# Nanobody design review: damage-inducible protein DinB

The target was damage-inducible protein DinB from Gemmatimonadota.

Target sequence: MLPHLVRLFAHIRWADGILSDALARTPTPPAECIREYAHILGADETWLSRLTQRPPRVPVWPALALPELTSLAADVHAGFDRYLADIDERSLASDVAYVNSAGQSFRTPAGEILLHITLHAQYHRGKINLLLRQAGLQPAPTDYIAFVRGVEAAVTPPSGAR

Starting nanobody, numbered sequentially: QVQLQESGGGLVQAGGSLRLSCAASGSTYSIFVVGWYRQAPGKEREQVAGIVFYGKTGYADSVKGRFTISRDNDTVYLQMNSLKPEDTAVYYCAAVTFRAFRSGNNPLYWGQGTQVTVSS

Predicted starting complex, target first:
């Protein structure tokens, strides 16, 4: 399980970079796209704070501009990578206690939380790409399989086809 | 921001072995892939192997089964076995950052190279 999660979080780092670059190239990115990207990172910070037993540094829907979001992304990405480096397969089965925004208490295995972070982010990236298209802008696809193909190409030289 | 230093080159007889090292320093968290490249006299530089920070590897057909790329922290190795005269080249390591990877660019950081000479 842990090797798959490490790859999924490498995809997160790639995918957030893809969308951040696309938003930065747009002179007036749609406000809704910025809000959705902020939510990805605010949710990331919230889950990281629960996994590491500290208060979150931003709310779940932070009102941040793209430069601040770029900094927040770097912080949460590094935080997840440190967390993943410090745990083992047994840690993934251990419950994490937290309280949601409605005041309800939960206990959830760390592995399920980590998996949720990856799925939640991709869900909202889909919304960002729809909003970009609706605004007449070019979507920036973040499909996991595109990341996998890029990795294969980066480590494997082409076999004489050119 | 990233510095790469190769070592371990030298002269070896055909059928012999060498191990190259690529030590990375500086902003090494930014590194996504390290590749080994080689350039023989009068030829274009070619990638022979690559490794992602989480361990996935790849090889050129010409070196499969003979060369092994591996990583230990910020050092990447190329174990070269069953060396042939056609493996004679300057060997370079190169780093692809996360930024370069997502834009599809070539490696941003190069080592200075280490000579490998395989005599018949």
């Amino acid at each position: 399980m842990l090797p798959h999660l490490v790859r999924l979080f490498a995809h997160i780092r790639w995918a957030d970079g893809i969308l951040s670059d696309a938003l930065a190239r747009t002179p007036t990115p749609p406000a809704e796209c910025i809000r959705e990207y902020a939510h990805i990172l605010g949710a990331d910070e919230t889950w990281l704070s629960r996994l590491t037993q500290r208060p979150p540094r931003v709310p779940v829907w932070p009102a941040l501009a793209l430069p601040e979001l770029t900094s927040l992304a770097a912080d949460v990405h590094a935080g997840f990578d440190r967390y993943l480096a410090d745990i083992d397969e047994r840690s993934l089965a251990s419950d994490v206690a937290y309280v949601n925004s409605a005041g309800q208490s939960f206990r959830t295995p760390a592995g399920e939380i980590l998996l949720h972070i990856t799925l939640h982010a991709q869900y909202h990236r889909g919304k960002i790409n729809l909003l970009l298209r609706q605004a007449g802008l070019q979507p920036a696809p973040t499909d996991y399989i595109a990341f996998v193909r890029g990795v294969e190409a980066a480590v494997t030289p082409p076999s004489g086809a050119r | 921001q990233v510095q790469l230093q190769e070592s371990g080159g030298g002269l070896v007889q055909a059928g012999g072995s060498l191990r190259l090292s690529c030590a990375a320093s500086g902003s090494t968290y930014s590194i996504f892939v390290v590749g080994w490249y080689r350039q023989a006299p009068g030829k274009e530089r070619e990638q022979v192997a690559g490794i992602v920070f989480y361990g996935k590897t790849g090889y050129a057909d010409s070196v499969k089964g003979r060369f092994t790329i591996s990583r230990d922290n910020d050092t990447v190795y190329l174990q070269m076995n069953s060396l042939k005269p056609e493996d004679t080249a300057v060997y370079y390591c190169a780093a692809v950052t996360f930024r370069a990877f997502r834009s599809g660019n070539n490696p941003l950081y190069w080592g200075q190279g280490t000579q490998v000479t395989v005599s018949s």

All structures and binding effects described here were predicted by computation, not measured in a laboratory.

## Step 1: G58P and F101L

Against the starting baseline, the G58P/F101L variant lost heavily on predicted affinity. In CDR3, F101 had lain against the target's W14, F147, G150, V151 and A154, whereas leucine kept only G150 and V151. In CDR2, proline lost the slight contact G58 had with the target's V155 and T156. The pose shifted, and the binder's Y29 lost its side-chain hydrogen bonds. Reduced hydrophobic coverage or a stiffer backbone could have been responsible.

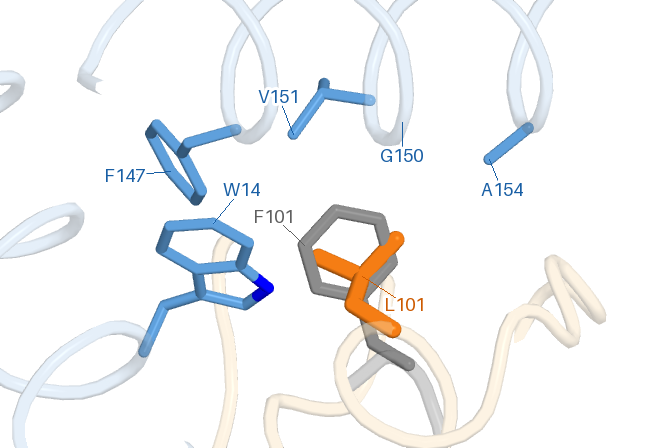
F101L beside target W14, F147 and V151, with the old side chain gray, the new one orange and target residues blue. Throughout, dashed lines are the polar contacts of just the one model drawn; a bond that most other predictions lack is treated as absent in the text.

## Step 2: Y54V, T57K and F101Y

The call for Y54V/T57K/F101Y was that predicted binding fell sharply. No reliable pose emerged, so the new contacts were unknown. In CDR2, Y54 had covered the target's V6, R7 and A10, while T57 had only grazed V155. Valine may have been too short at 54, or a hydroxyl unwelcome on the largely nonpolar patch beneath binder residue 101.

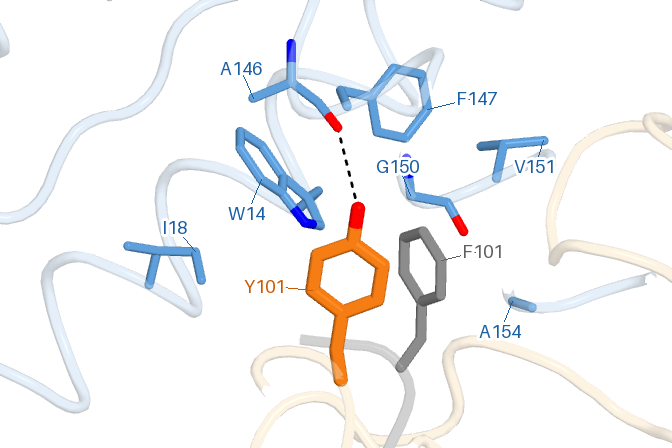
F101Y with target W14, I18, F147 and V151.

## Step 3: F32I and V52A

The F32I/V52A variant gave a predicted affinity loss. Isoleucine in CDR1 retained F32's partners, target F147 and V151, and alanine in CDR2 brushed V151 and V155 as valine had. These local contacts did not explain the result. Elsewhere, some new packing appeared, but the binder's Y29 lost its side-chain hydrogen bonds to target R13 and D81.

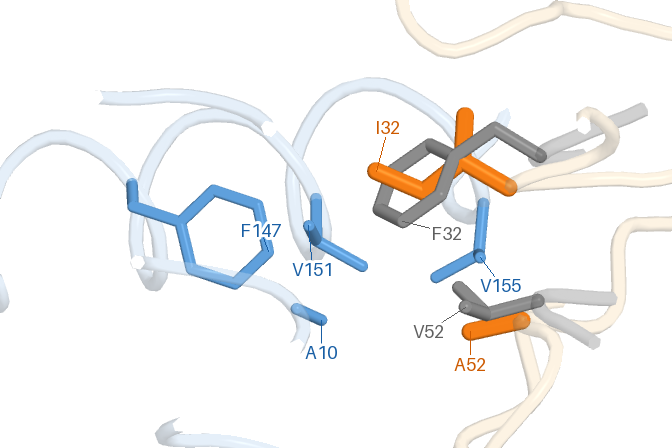
F32I and V52A with target F147, V151 and V155.

## Step 4: Y29V and F101T

Against the baseline, Y29V/F101T lost by a wide margin on predicted affinity. Y29, in CDR1, had hydrogen-bonded to the target's R13 and D81 and rested against A78. The variant could not be placed with confidence. Small, polar threonine seemed a poor substitute for the F101 ring, but both aromatics had been removed together.

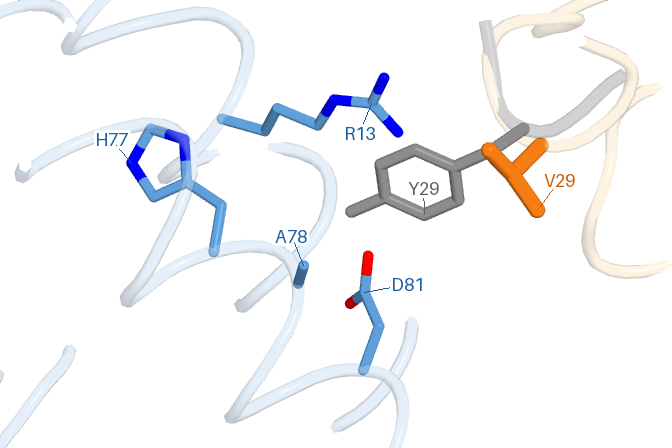
Y29V laid onto the earlier design's pose, near target R13, A78 and D81.

## Step 5: F32W and G50W

For F32W/G50W, predicted binding was far down, and the model found no convincing pose. F32 had sat against the target's F147 and V151, and G50 in CDR2 had made a backbone-to-backbone hydrogen bond with V155. Such a bond requires the chains to approach closely, which tryptophan may have prevented. Crowding at binder position 32 was also possible.

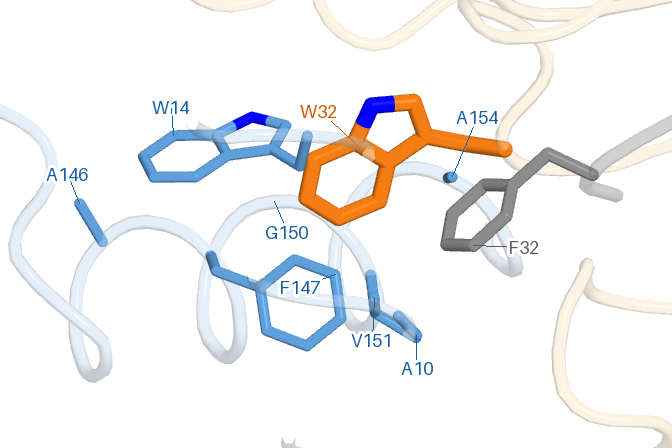
F32W with target W14, F147 and V151.

## Step 6: S103R and N106G

The S103R/N106G variant brought a predicted affinity gain. Neither original CDR3 residue had held a lasting contact with the target. R103 now formed a salt bridge with target D21, already the partner of the binder's R102, and R102 added a hydrogen bond to the backbone of target G17. G106 made no stable contact. Extra positive charge near D21 was the likeliest explanation, although glycine may have helped the loop settle. Both changes entered the baseline.

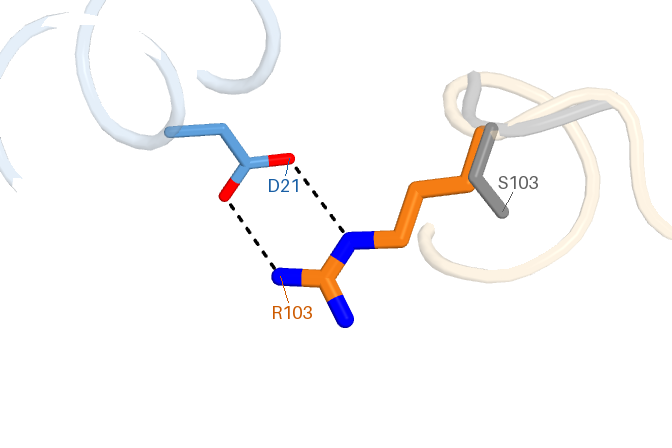
S103R with target D21.

## Step 7: Y54R and Y59H

Against the new baseline, Y54R/Y59H lost badly on predicted affinity. Arginine left tyrosine's site on target V6, R7 and A10 and merely grazed A85. It may have been repelled by R7, and it lacked a ring to cover the helix. In CDR2, H59 kept faint contact with target V155 and P157 but not T156, while the binder's V33 came away from V155.

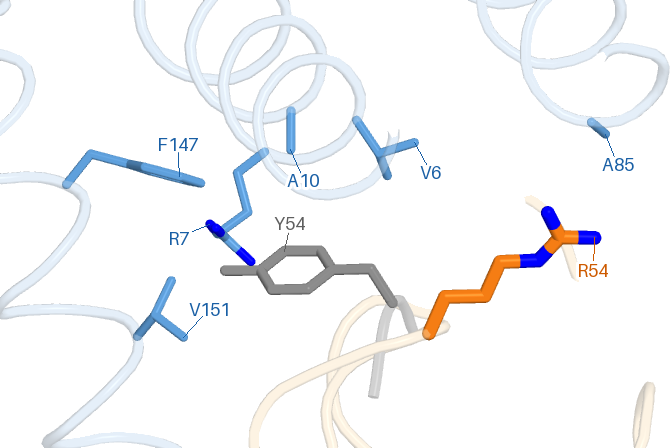
Y54R with target V6, R7, A10 and A85.

## Step 8: Y54H, Y59R and R103Q

The call for Y54H/Y59R/R103Q was a steep fall in predicted binding. Histidine reached target V6 but lost R7 and A10, suggesting that a smaller, more polar ring could not stand in for tyrosine. R59 remained peripheral. Neutral Q103 gave up the salt bridge to target D21, so more than one loss could have contributed.

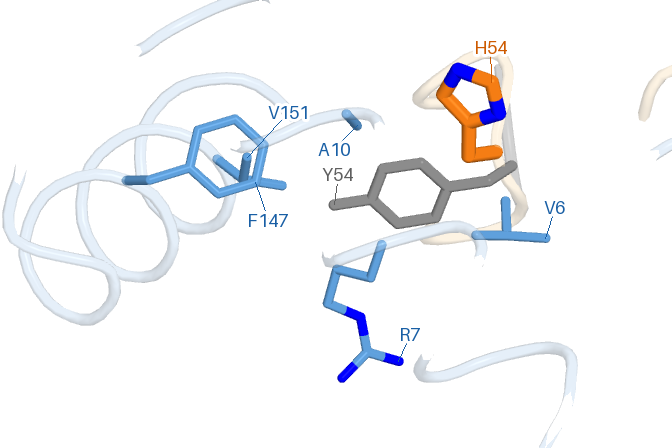
Y54H with target V6, R7 and A10.

## Step 9: Y29G and F101I

The Y29G/F101I variant showed a predicted affinity loss. Glycine kept the backbone hydrogen bond to target R13 but shed all of tyrosine's other interactions. Isoleucine only skimmed target W14, G150 and A154, suggesting that hydrophobicity without the ring's shape was insufficient. The backbone bond between binder G50 and target V155 also disappeared.

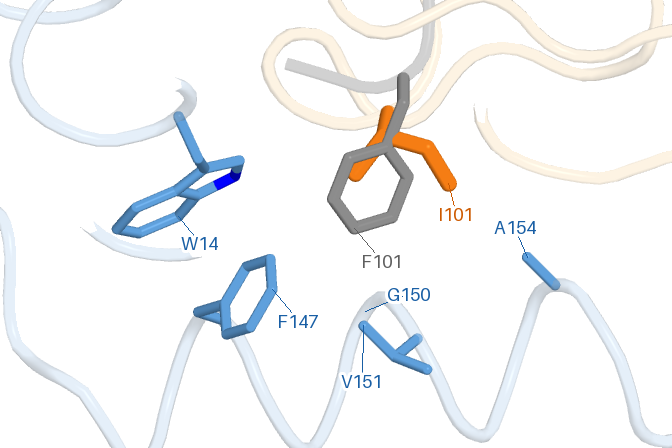
F101I with target W14, G150 and A154.

## Step 10: Y29M, Y59M and F101Q

Against the baseline, Y29M/Y59M/F101Q lost heavily on predicted affinity. M29 preserved the backbone bond to target R13 and contact with A78, but not tyrosine's other hydrogen bonds. M59 stayed at the margin. Polar Q101 made only glancing contact with target W14, G150 and V151. The binder's G50 again lost its bond to V155, hinting that poor filling at 101 loosened the surrounding interface.

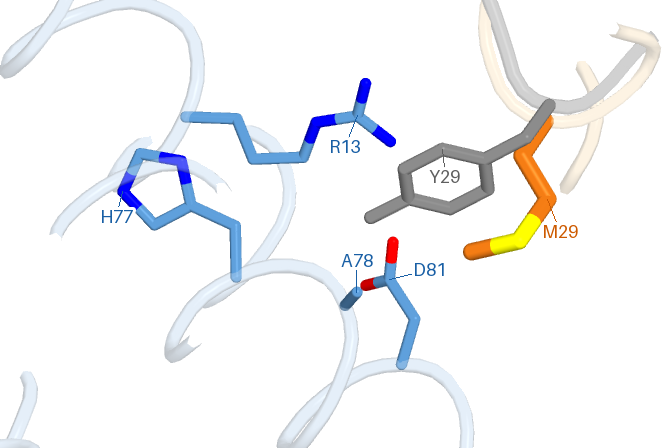
Y29M with target R13, A78 and D81.

## Step 11: G58H and F98E

For G58H/F98E, predicted binding was sharply down. Histidine made fuller contact than glycine with target V155 and T156. In CDR3, glutamate replaced F98's packing against target R13 with a salt bridge. However, the binder's Y29 lost both its backbone and side-chain bonds to R13. Glutamate may have competed for that arginine, or histidine may have strained CDR2. Either way, the new contacts did not compensate.

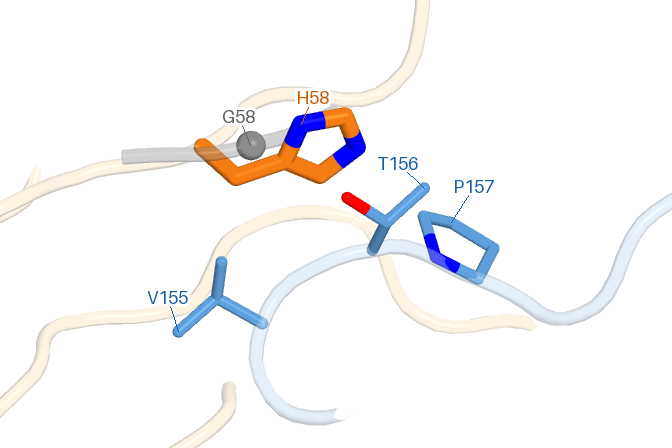
G58H with target V155, T156 and P157.

## Step 12: G50P and F101L

The G50P/F101L variant produced a predicted affinity loss. Proline, which has no backbone NH to donate, traded G50's hydrogen bond for packing against target V155 and P157. Leucine reached target W14, F147 and V151 but missed G150 and A154. The salt bridge from binder K56 to target E152 was also lost, as was binder R102's bond to G17.

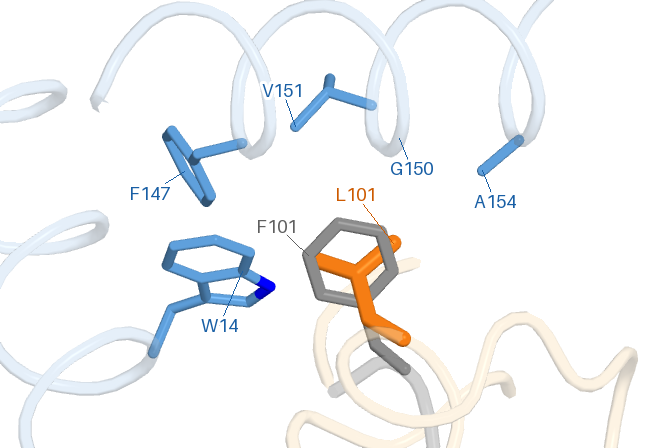
F101L with target W14, F147, G150, V151 and A154.

## Step 13: S30A and Y59V

Against the baseline, S30A/Y59V roughly tied on predicted affinity and was not carried forward. Residue 30 in CDR1 still just brushed target R13, and V59 skirted V155, T156 and P157 as tyrosine had. Neither original side chain appeared essential, which suggested that the earlier losses involving position 59 owed more to the accompanying changes.

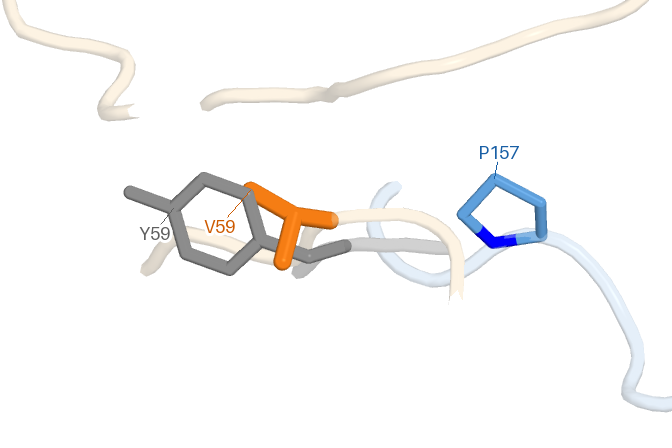
Y59V with target P157.

## Step 14: K56Y, T57Y and Y59M

The call for K56Y/T57Y/Y59M was that predicted binding went down. In CDR2, Y56 touched more of the target, including R7 and V151, but replaced lysine's salt bridge to E152 with a neutral hydrogen bond. Y57 and M59 stayed peripheral, and the binder's V33 lost target V155. The charge pair may have been worth more than the added surface.

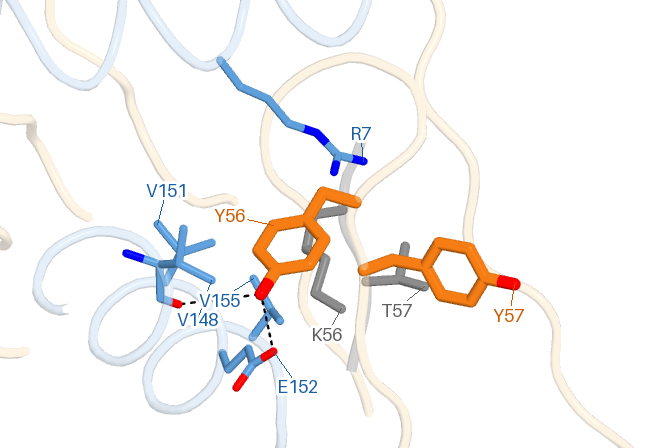
K56Y and T57Y with target R7, V151, E152 and V155.

## Step 15: F98W and A100S

The F98W/A100S variant gave a predicted affinity gain. Where phenylalanine had met only target R13, tryptophan spread across A10, R13 and W14. Its larger ring system suited a helix face offering a small alanine, an arginine to stack against and another aromatic. Residue 100, also in CDR3, had no persistent contact before or after, so F98W was the more likely contributor. Both changes joined the baseline.

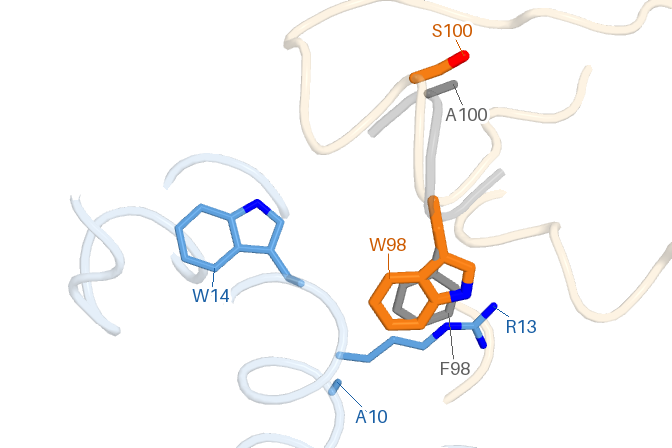
F98W and A100S with target A10, R13 and W14.

## Step 16: Y29S, V52A and F53S

Against that baseline, Y29S/V52A/F53S won on predicted affinity. S29 kept only the backbone bond to target R13, A52 remained marginal, and S53 in CDR2 gave up F53's contact with target A10. Meanwhile, the binder's Y54 left target V6 and gained F147 and V151, and its V33 gained A154. Removing bulk may have let these neighbors settle closer, although no single change could be credited. The result also suggested that the earlier Y29 variants had suffered mainly from their F101 changes. All three changes were kept.

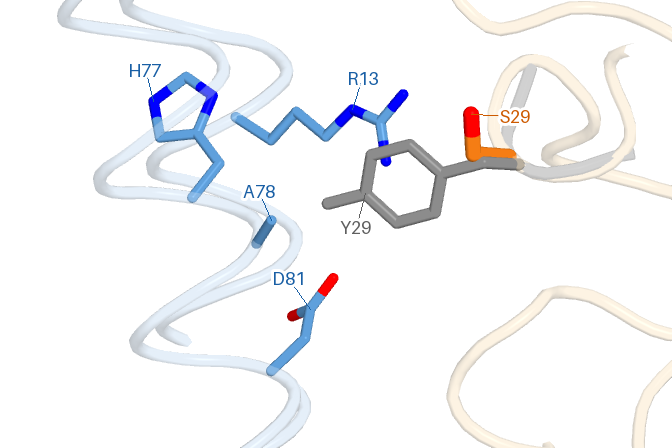
Y29S with target R13, A78 and D81.

## The resulting design

The best design overall came from step 16 and carried Y29S, V52A, F53S, F98W, A100S, S103R and N106G. Its predicted binding was far better than that of the starting nanobody, and its interface was modelled with confidence.

Final sequence: QVQLQESGGGLVQAGGSLRLSCAASGSTSSIFVVGWYRQAPGKEREQVAGIASYGKTGYADSVKGRFTISRDNDTVYLQMNSLKPEDTAVYYCAAVTWRSFRRGNGPLYWGQGTQVTVSS

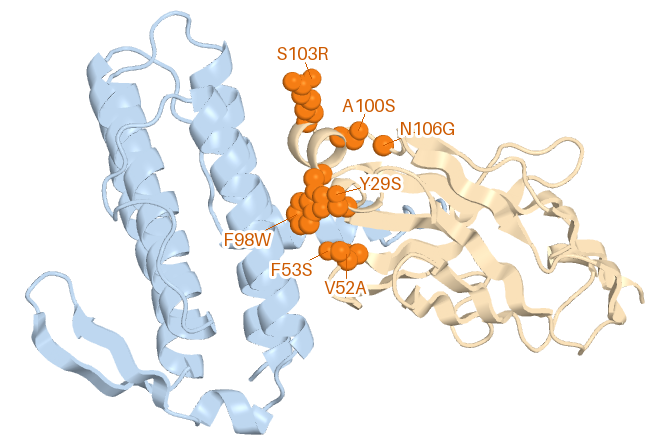
The final complex, with the target pale blue, the binder pale orange and side chains that differ from the start as orange spheres.

## What the predictions favored for DinB

The predictions favored aromatic coverage of the target's helices. Binder F101 spanned W14, F147, G150, V151 and A154, while W98 covered A10, R13 and W14. Binder Y54 linked R7 and A10 with F147 and V151, which F32 also contacted. Every variant replacing F101, Y54 or F32 fared worse, though always with other changes present.

Around this core, the models favored positive side chains facing acidic ones: binder K56 at E152 and R102 at D21. R103 arrived with a predicted gain, but its salt bridge was not among the final contacts. Glycine at binder position 50 allowed backbone pairing with target V155, supported by binder V33, Q47 and A60 along A154 to P157. Position 29 kept its backbone bond to target R13 with only a serine, and small residues were accommodated at binder positions 30, 52, 53 and 59.

The predictions argued against aliphatic or polar replacements for the core rings, bulk or proline at binder positions 50 and 58, and trading away the K56 charge. They also cautioned against adding a contact that disturbed the existing bonds to target R13 or V155.